# Mutating a nanobody against DhaM

The surface covered by this nanobody was a mostly helical patch of DhaM, the phosphoryl donor subunit of dihydroxyacetone kinase from Macrococcus armenti. It combined exposed hydrophobic side chains with several polar and charged ones. All structures and outcomes here were computed, and nothing was measured in a lab.

Target sequence: MEILIVSHSEDVAKGTKVLLEQMAKDVVVKTTGGINGEIGTSIDDIIEMFDSVEGEAICFYDIGSSKMNIEMALEMNDYSNIHIAHYPVLEGAFLASVESILGKNTDEIFESLAQNFKEKIK

Starting nanobody: QVQLQESGGGLVQPGGSLRLSCAASGSSFSILASGWYRQTPGNQRELVATILFTGLAAYADSLKGRFTISRENAENTVYLQMNSLKPEDTAIYYCKYDVRLGDGSLEDYWGQGTQVTVSS

The predicted pose of the binder on its target:
């Protein structure tokens, strides 16, 4: 299980990854964010990250523009192994990272996310 | 730089309760997450429960709601309330703190371990 973070800020994405790897040892976290040091998201970078995934993944995002680029990437290629989580990035990814290390599958992790958080407005 | 003091272990009958505590002390650190792990002879340490600095907790499925992790921020202390204890809960319990030090580095610290024995 891999955890994916898409943020409009490169620093937010990388900072989240560092925290998750510290707190949930052995978790695989991949991130993308920013465009040439500026705020934004790149659909090409999202596609590159999605293409690198081995097995199942849960993808978190920060804001609507990041969600839109994720949706476009999903329309361009078949990523049935990538599951989009509509939950707070830091707390949602923390829960998913810990439960992934504990051996839970995507269905179990999404059940836990739903129990702990209200879903973002799509 | 960070020192951990564990307490609260011991011998208890099946169905009983224990409360473990782990206080962190030292200078120039902030807590990112705290947790409890346990270890039986011949096995690796396994996660029992962990709590993020926001208060969000995660638990191993094997606990089935019997254990509760909590924090006291003013004292930098993490607790594990263990209820309805079973013989299979017998283990050495270790606290872990994930911290950011004053120089910005990220480190983890482990307690020395406290024995919990569940036996009639």
């Amino acid at each position: 299980m891999e955890i994916l973070i898409v943020s409009h800020s490169e620093d937010v994405a990388k900072g989240t990854k560092v925290l998750l790897e510290q707190m949930a040892k052995d978790v695989v976290v991949k991130t993308t964010g920013g465009i040439n040091g500026e705020i934004g998201t790149s659909i090409d970078d999202i596609i590159e990250m999605f293409d690198s995934v081995e097995g199942e993944a849960i993808c978190f995002y920060d804001i609507g523009s990041s969600k839109m680029n994720i949706e476009m990437a999903l329309e361009m290629n078949d990523y049935s192994n990538i599951h989009i989580a509509h939950y707070p990035v830091l707390e949602g990814a923390f829960l998913a990272s810990v439960e992934s290390i504990l051996g839970k599958n995507t269905d179990e992790i999404f059940e836990s996310l739903a129990q702990n958080f209200k879903e973002k407005i799509k | 730089q960070v020192q951990l003091q564990e307490s609260g272990g011991g011998l208890v009958q099946p169905g009983g309760s224990l409360r473990l505590s782990c206080a962190a002390s030292g200078s120039s650190f902030s807590i990112l997450a705290s947790g409890w792990y346990r270890q039986t002879p011949g096995n690796q340490r396994e996660l029992v429960a962990t709590i993020l600095f926001t208060g969000l907790a995660a638990y191993a499925d094997s606990l089935k709601g019997r254990f509760t992790i909590s924090r006291e921020n003013a004292e930098n202390t993490v607790y594990l309330q263990m209820n309805s204890l079973k013989p299979e809960d017998t283990a050495i319990y270790y606290c872990k703190y994930d911290v950011r030090l004053g120089d910005g580095s990220l480190e983890d610290y482990w307690g020395q371990g406290t024995q919990v024995t569940v036996s009639s």

Numbering is sequential along each chain and follows no antibody scheme. In the starting model, CDR1 lay against target L19 and M23, CDR2 covered target L90, E91, F94 and V98, and CDR3 met target Q22 and M23. The framework reached target L102 and K104.

## L106I

In CDR3, L106 grazed target V18 and Q22. Replacing it with isoleucine gave a variant that ranked lower than the starting design, so leucine stayed. I106 did rest against Q22, but its branch close to the backbone may have fitted the loop less well.

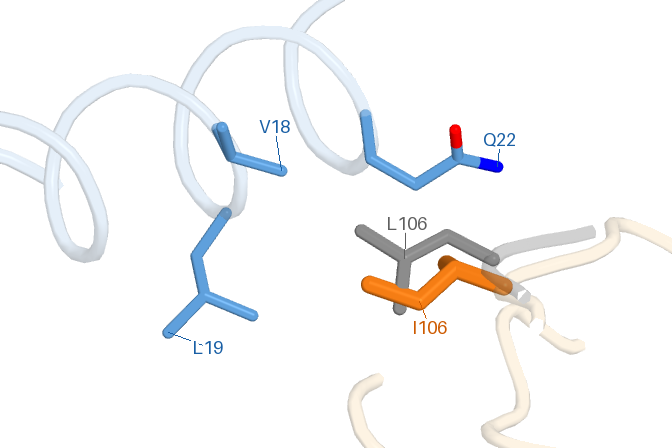
L106I beside target V18, L19 and Q22, with the old side chain in gray, the new one in orange and target residues in blue. Throughout, dashed lines are the polar contacts of just the one model drawn; the text counts only contacts that most of the models share.

## E107L

The neighboring CDR3 residue, E107, made only light contact with target Q22. With leucine there, the modelled interface improved, and this became the best design so far. L107 touched Q22 just as lightly, so the contacts did not explain the gain. Removing a charge from the rim of the interface may have helped.

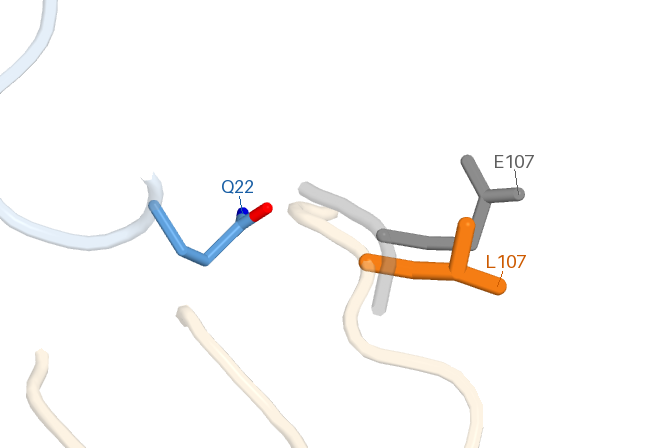
E107L shown with target Q22.

## D98L

CDR3 residue D98 hydrogen-bonded to target Q22 and lay against both Q22 and M23. The mutation to leucine was predicted to be strongly deleterious and was dropped. L98 still touched both residues, but its side chain could not form the hydrogen bond, which was probably the main cost. Binder L106 also lost contact with target L19 and Q22, and a new bond from binder K96 to the Q22 backbone did not compensate.

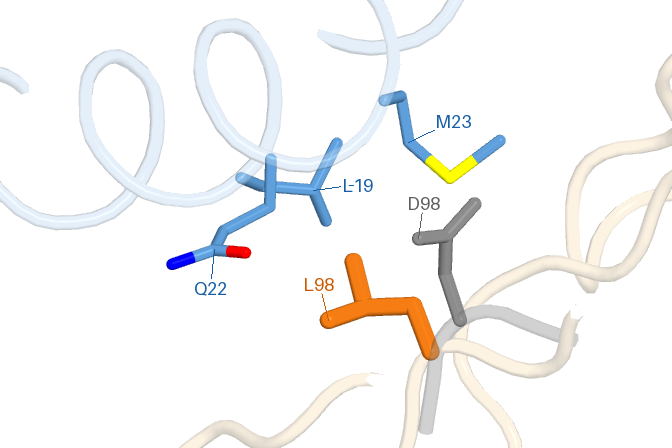
D98L with target L19, Q22 and M23.

## Y59T

Y59, in CDR2, only brushed target L102. The threonine variant ranked far lower than the best design so far. T59 still brushed L102, but binder T54 lost its hydrogen bond to target E91, and binder K64 came near the like charge of target K104. The aromatic ring may therefore have helped to position CDR2.

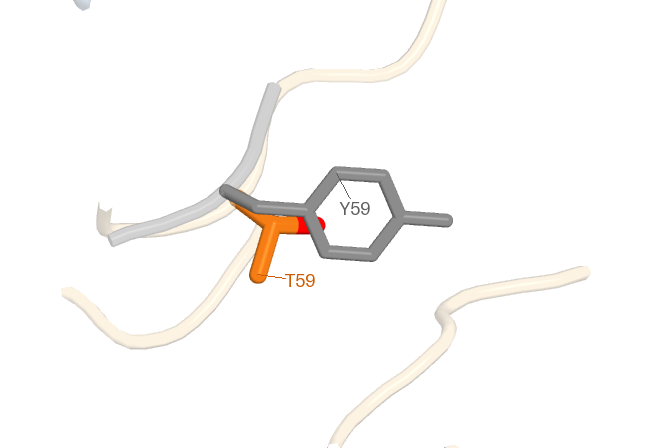
Y59T, with no target residue near enough to be drawn.

## A33S

In CDR1, A33 sat against target M23. Serine was predicted to be beneficial and was carried forward alongside E107L. S33 kept the M23 contact, while binder T50 gained one with target F94. Serine adds only a hydroxyl, so it plausibly adjusted the local fit without crowding the methionine.

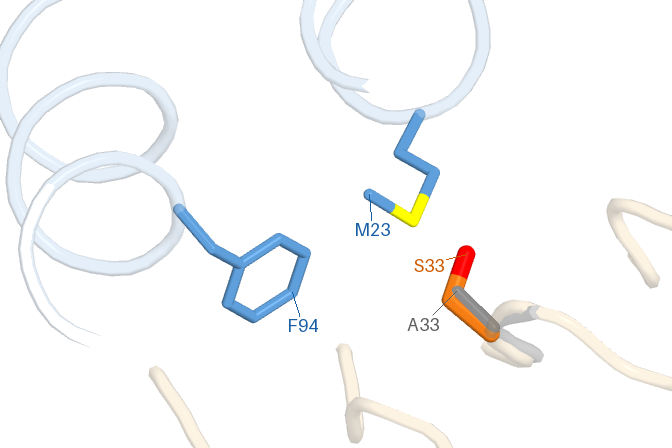
A33S with target M23 and F94.

## A57F

CDR2 residue A57 had a glancing contact with target L95. Phenylalanine made the modelled interface deteriorate sharply, and alanine was retained. The complex could not be modelled with confidence, leaving no new contacts to interpret. One possibility is that the ring was too bulky for this part of the loop.

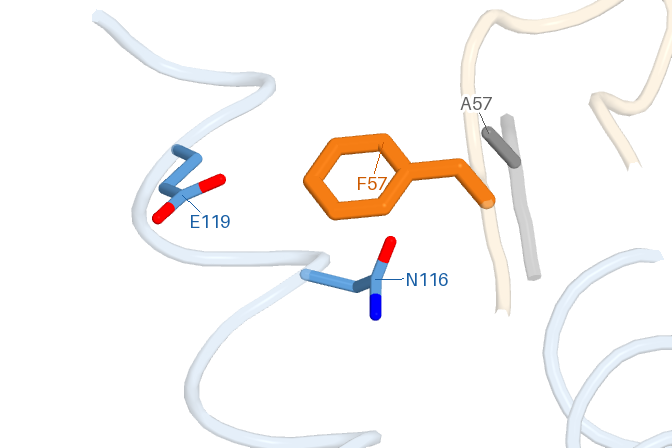
A57F with target N116 and E119.

## Y59F

This mutation removed the hydroxyl of binder Y59, which now skimmed target L102 and K104. The variant ranked lower and was set aside. F59 kept both light contacts, but binder T50 lost target F94. Since threonine had cost more, albeit in an earlier background, both the ring and the hydroxyl probably contributed.

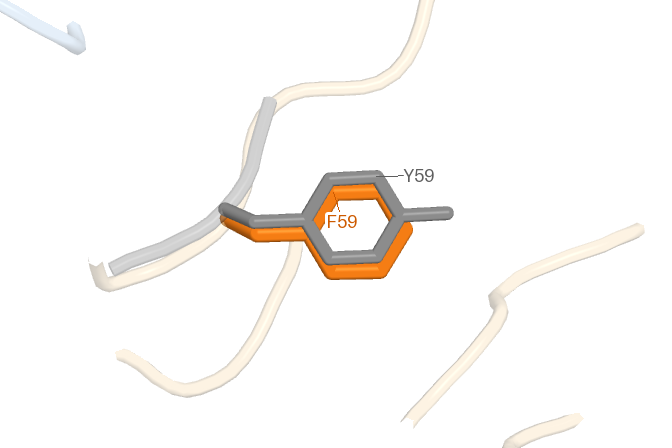
Y59F, with no target residue within drawing range.

## S33E

Glutamate replaced binder S33, which rested on target M23. The predicted effect was severely deleterious, so serine remained. No reliable binding arrangement emerged. Alanine and serine had both fitted here, suggesting that a long, charged side chain was hard to accommodate against the nonpolar methionine.

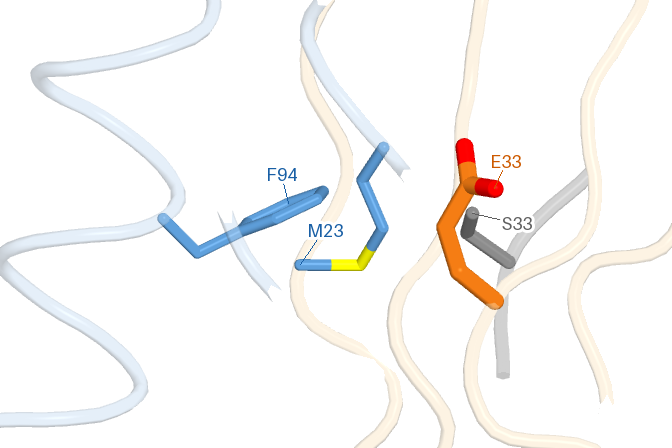
S33E with target M23 and F94.

## D108L

D108, in CDR3, formed a salt bridge with target K25 in the best design so far. With leucine in its place, the variant ranked much lower and was discarded. L108 merely grazed target Q22. Binder L107 gained a backbone hydrogen bond to Q22, but binder L32 and T50 lost target M23 and F94, respectively. The charge pair may have helped to seat the wider interface.

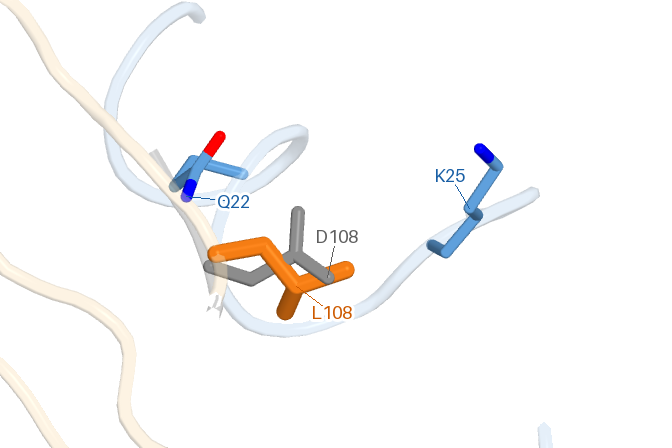
D108L with target Q22 and K25.

## A58V

In CDR2, A58 contacted target V98. Valine improved the modelled interface and joined E107L+A33S in the best design so far. V58 reached target F94 and L95 as well as V98, and binder L56 also picked up L95. The extra methyl groups probably filled space over this hydrophobic helix face.

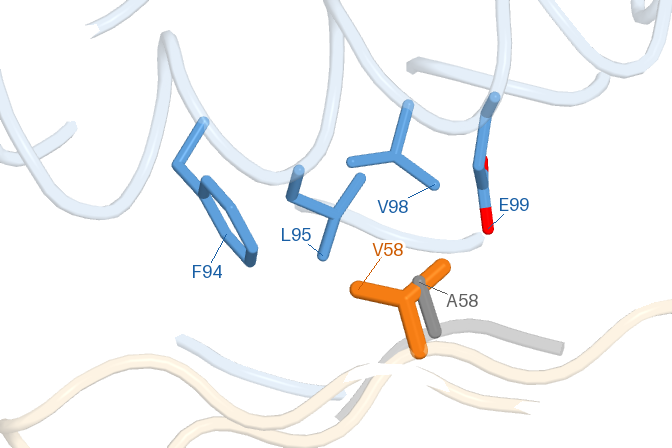
A58V with target F94, L95, V98 and E99.

## V58G

Glycine removed the side chain of binder V58, which lay across target F94, L95 and V98. The modelled interface deteriorated greatly, and valine was kept. The nanobody could no longer be placed confidently. The order of valine, then alanine, then glycine was consistent with a need for hydrophobic bulk, though added backbone flexibility could also have mattered.

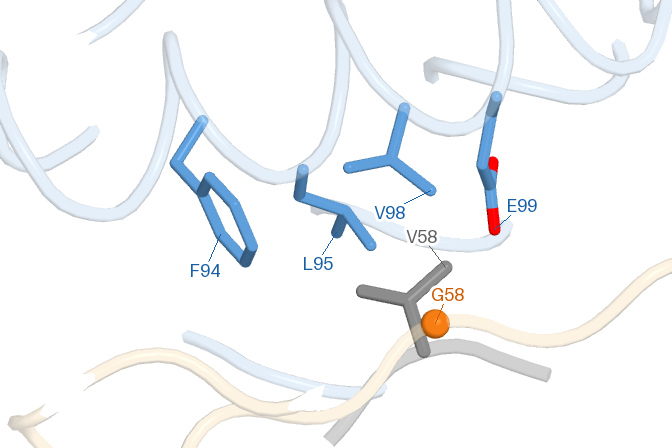
V58G with target F94, L95, V98 and E99.

## L106T

By this stage, binder L106 nestled against target L19 and Q22. A change to threonine was predicted to be deleterious and was not retained. T106 kept Q22 but lost L19. Threonine and isoleucine both branch at the beta carbon, so leucine, which branches farther out, may have been better shaped to reach the target.

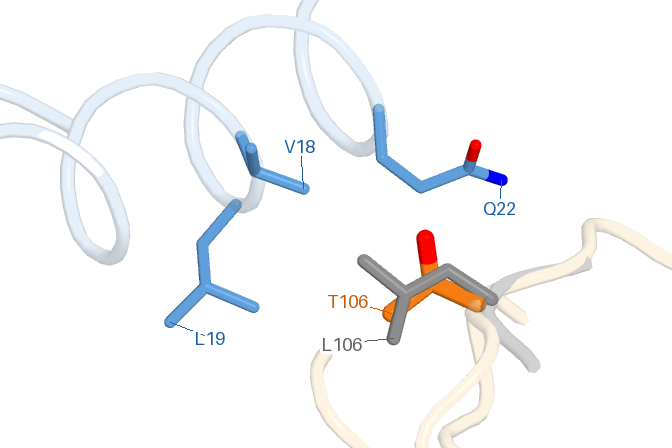
L106T with target V18, L19 and Q22.

## L52N

CDR2 residue L52 spanned target M23, E91 and F94. The asparagine variant ranked lower, leaving the best design so far unchanged. N52 retained only F94. Elsewhere, binder L56 gained target F94, while binder T50 lost it and binder D98 lost target M23. A polar amide was probably a poor match for this largely nonpolar spot.

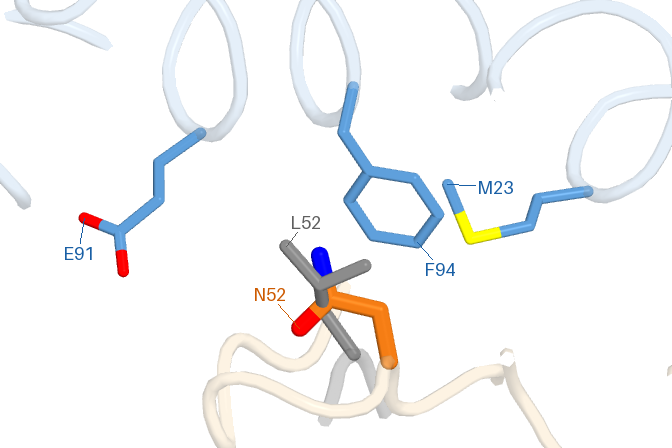
L52N with target M23, E91 and F94.

## D98F

Phenylalanine replaced binder D98, the hydrogen-bond partner of target Q22 and a neighbor of target M23. This variant ranked far lower, and aspartate stayed. F98 lay against target L19 and Q22, the nanobody shifted, and binder L32 and L52 both lost M23. As with leucine, the missing hydrogen bond was a likely cause, perhaps compounded here by bulk.

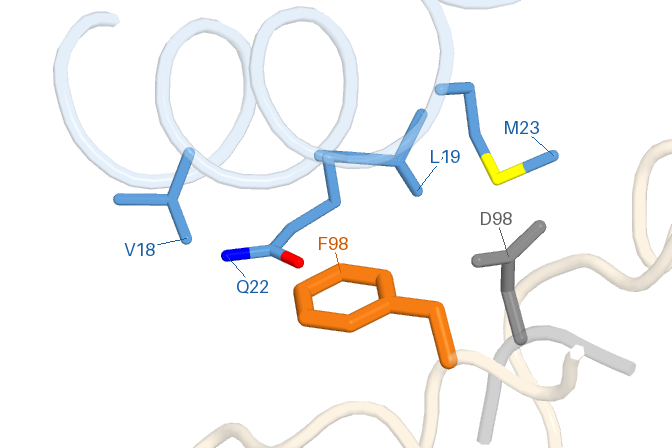
D98F with target V18, L19, Q22 and M23.

## L52M

Binder L52, in contact with target M23, E91 and F94, was changed to methionine. The mutation was predicted to be roughly neutral, so leucine was kept. M52 preserved those contacts and added target L90, while binder D98 lost target M23. Taken with the asparagine result, this suggested that hydrophobic character mattered more here than exact shape.

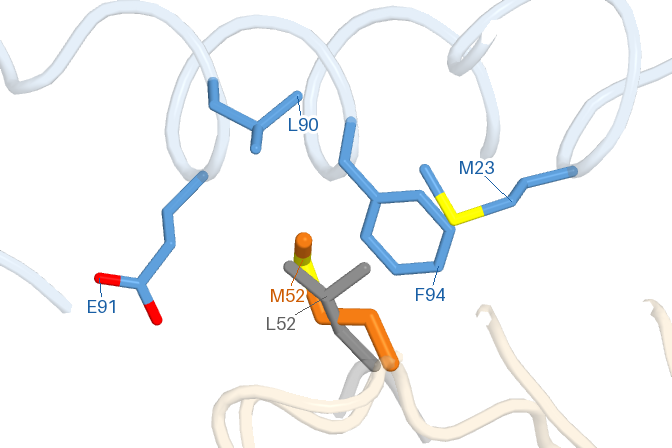
L52M with target M23, L90, E91 and F94.

## A33S+A58V+E107L

The best design overall carried A33S+A58V+E107L. It ranked far higher than the starting nanobody, and its interface was predicted with confidence.

Final nanobody: QVQLQESGGGLVQPGGSLRLSCAASGSSFSILSSGWYRQTPGNQRELVATILFTGLAVYADSLKGRFTISRENAENTVYLQMNSLKPEDTAIYYCKYDVRLGDGSLLDYWGQGTQVTVSS

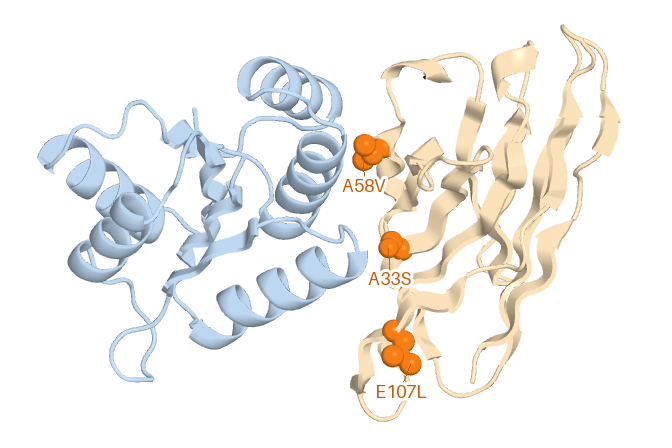
The whole final complex, with the target in pale blue, the binder in pale orange and the side chains of A33S+A58V+E107L as orange spheres.

The predictions favored hydrophobic CDR2 side chains over the target's nonpolar patch: valine at binder position 58 against target F94, L95 and V98, and leucine or methionine at 52 against target M23 and F94. In the other loops, they favored a small residue at 33, preferably serine, and leucine at 106 and 107, although the gain at 107 had no clear structural explanation. Binder L32, L47, T50, F53 and L56 also carried the interface but were never mutated.

The favored polar contacts were binder D98 with target Q22 and, judging from D108L, binder D108 with target K25. The final model also paired binder T54 with target E91 and binder D61 with target K104, neither tested directly.

The changes to avoid, by these predictions, were hydrophobic replacements for binder D98 or D108, glutamate at 33, asparagine at 52, a large ring at 57, glycine at 58 and beta-branched residues at 106. They also favored keeping tyrosine at 59, even though it made so little contact with the target.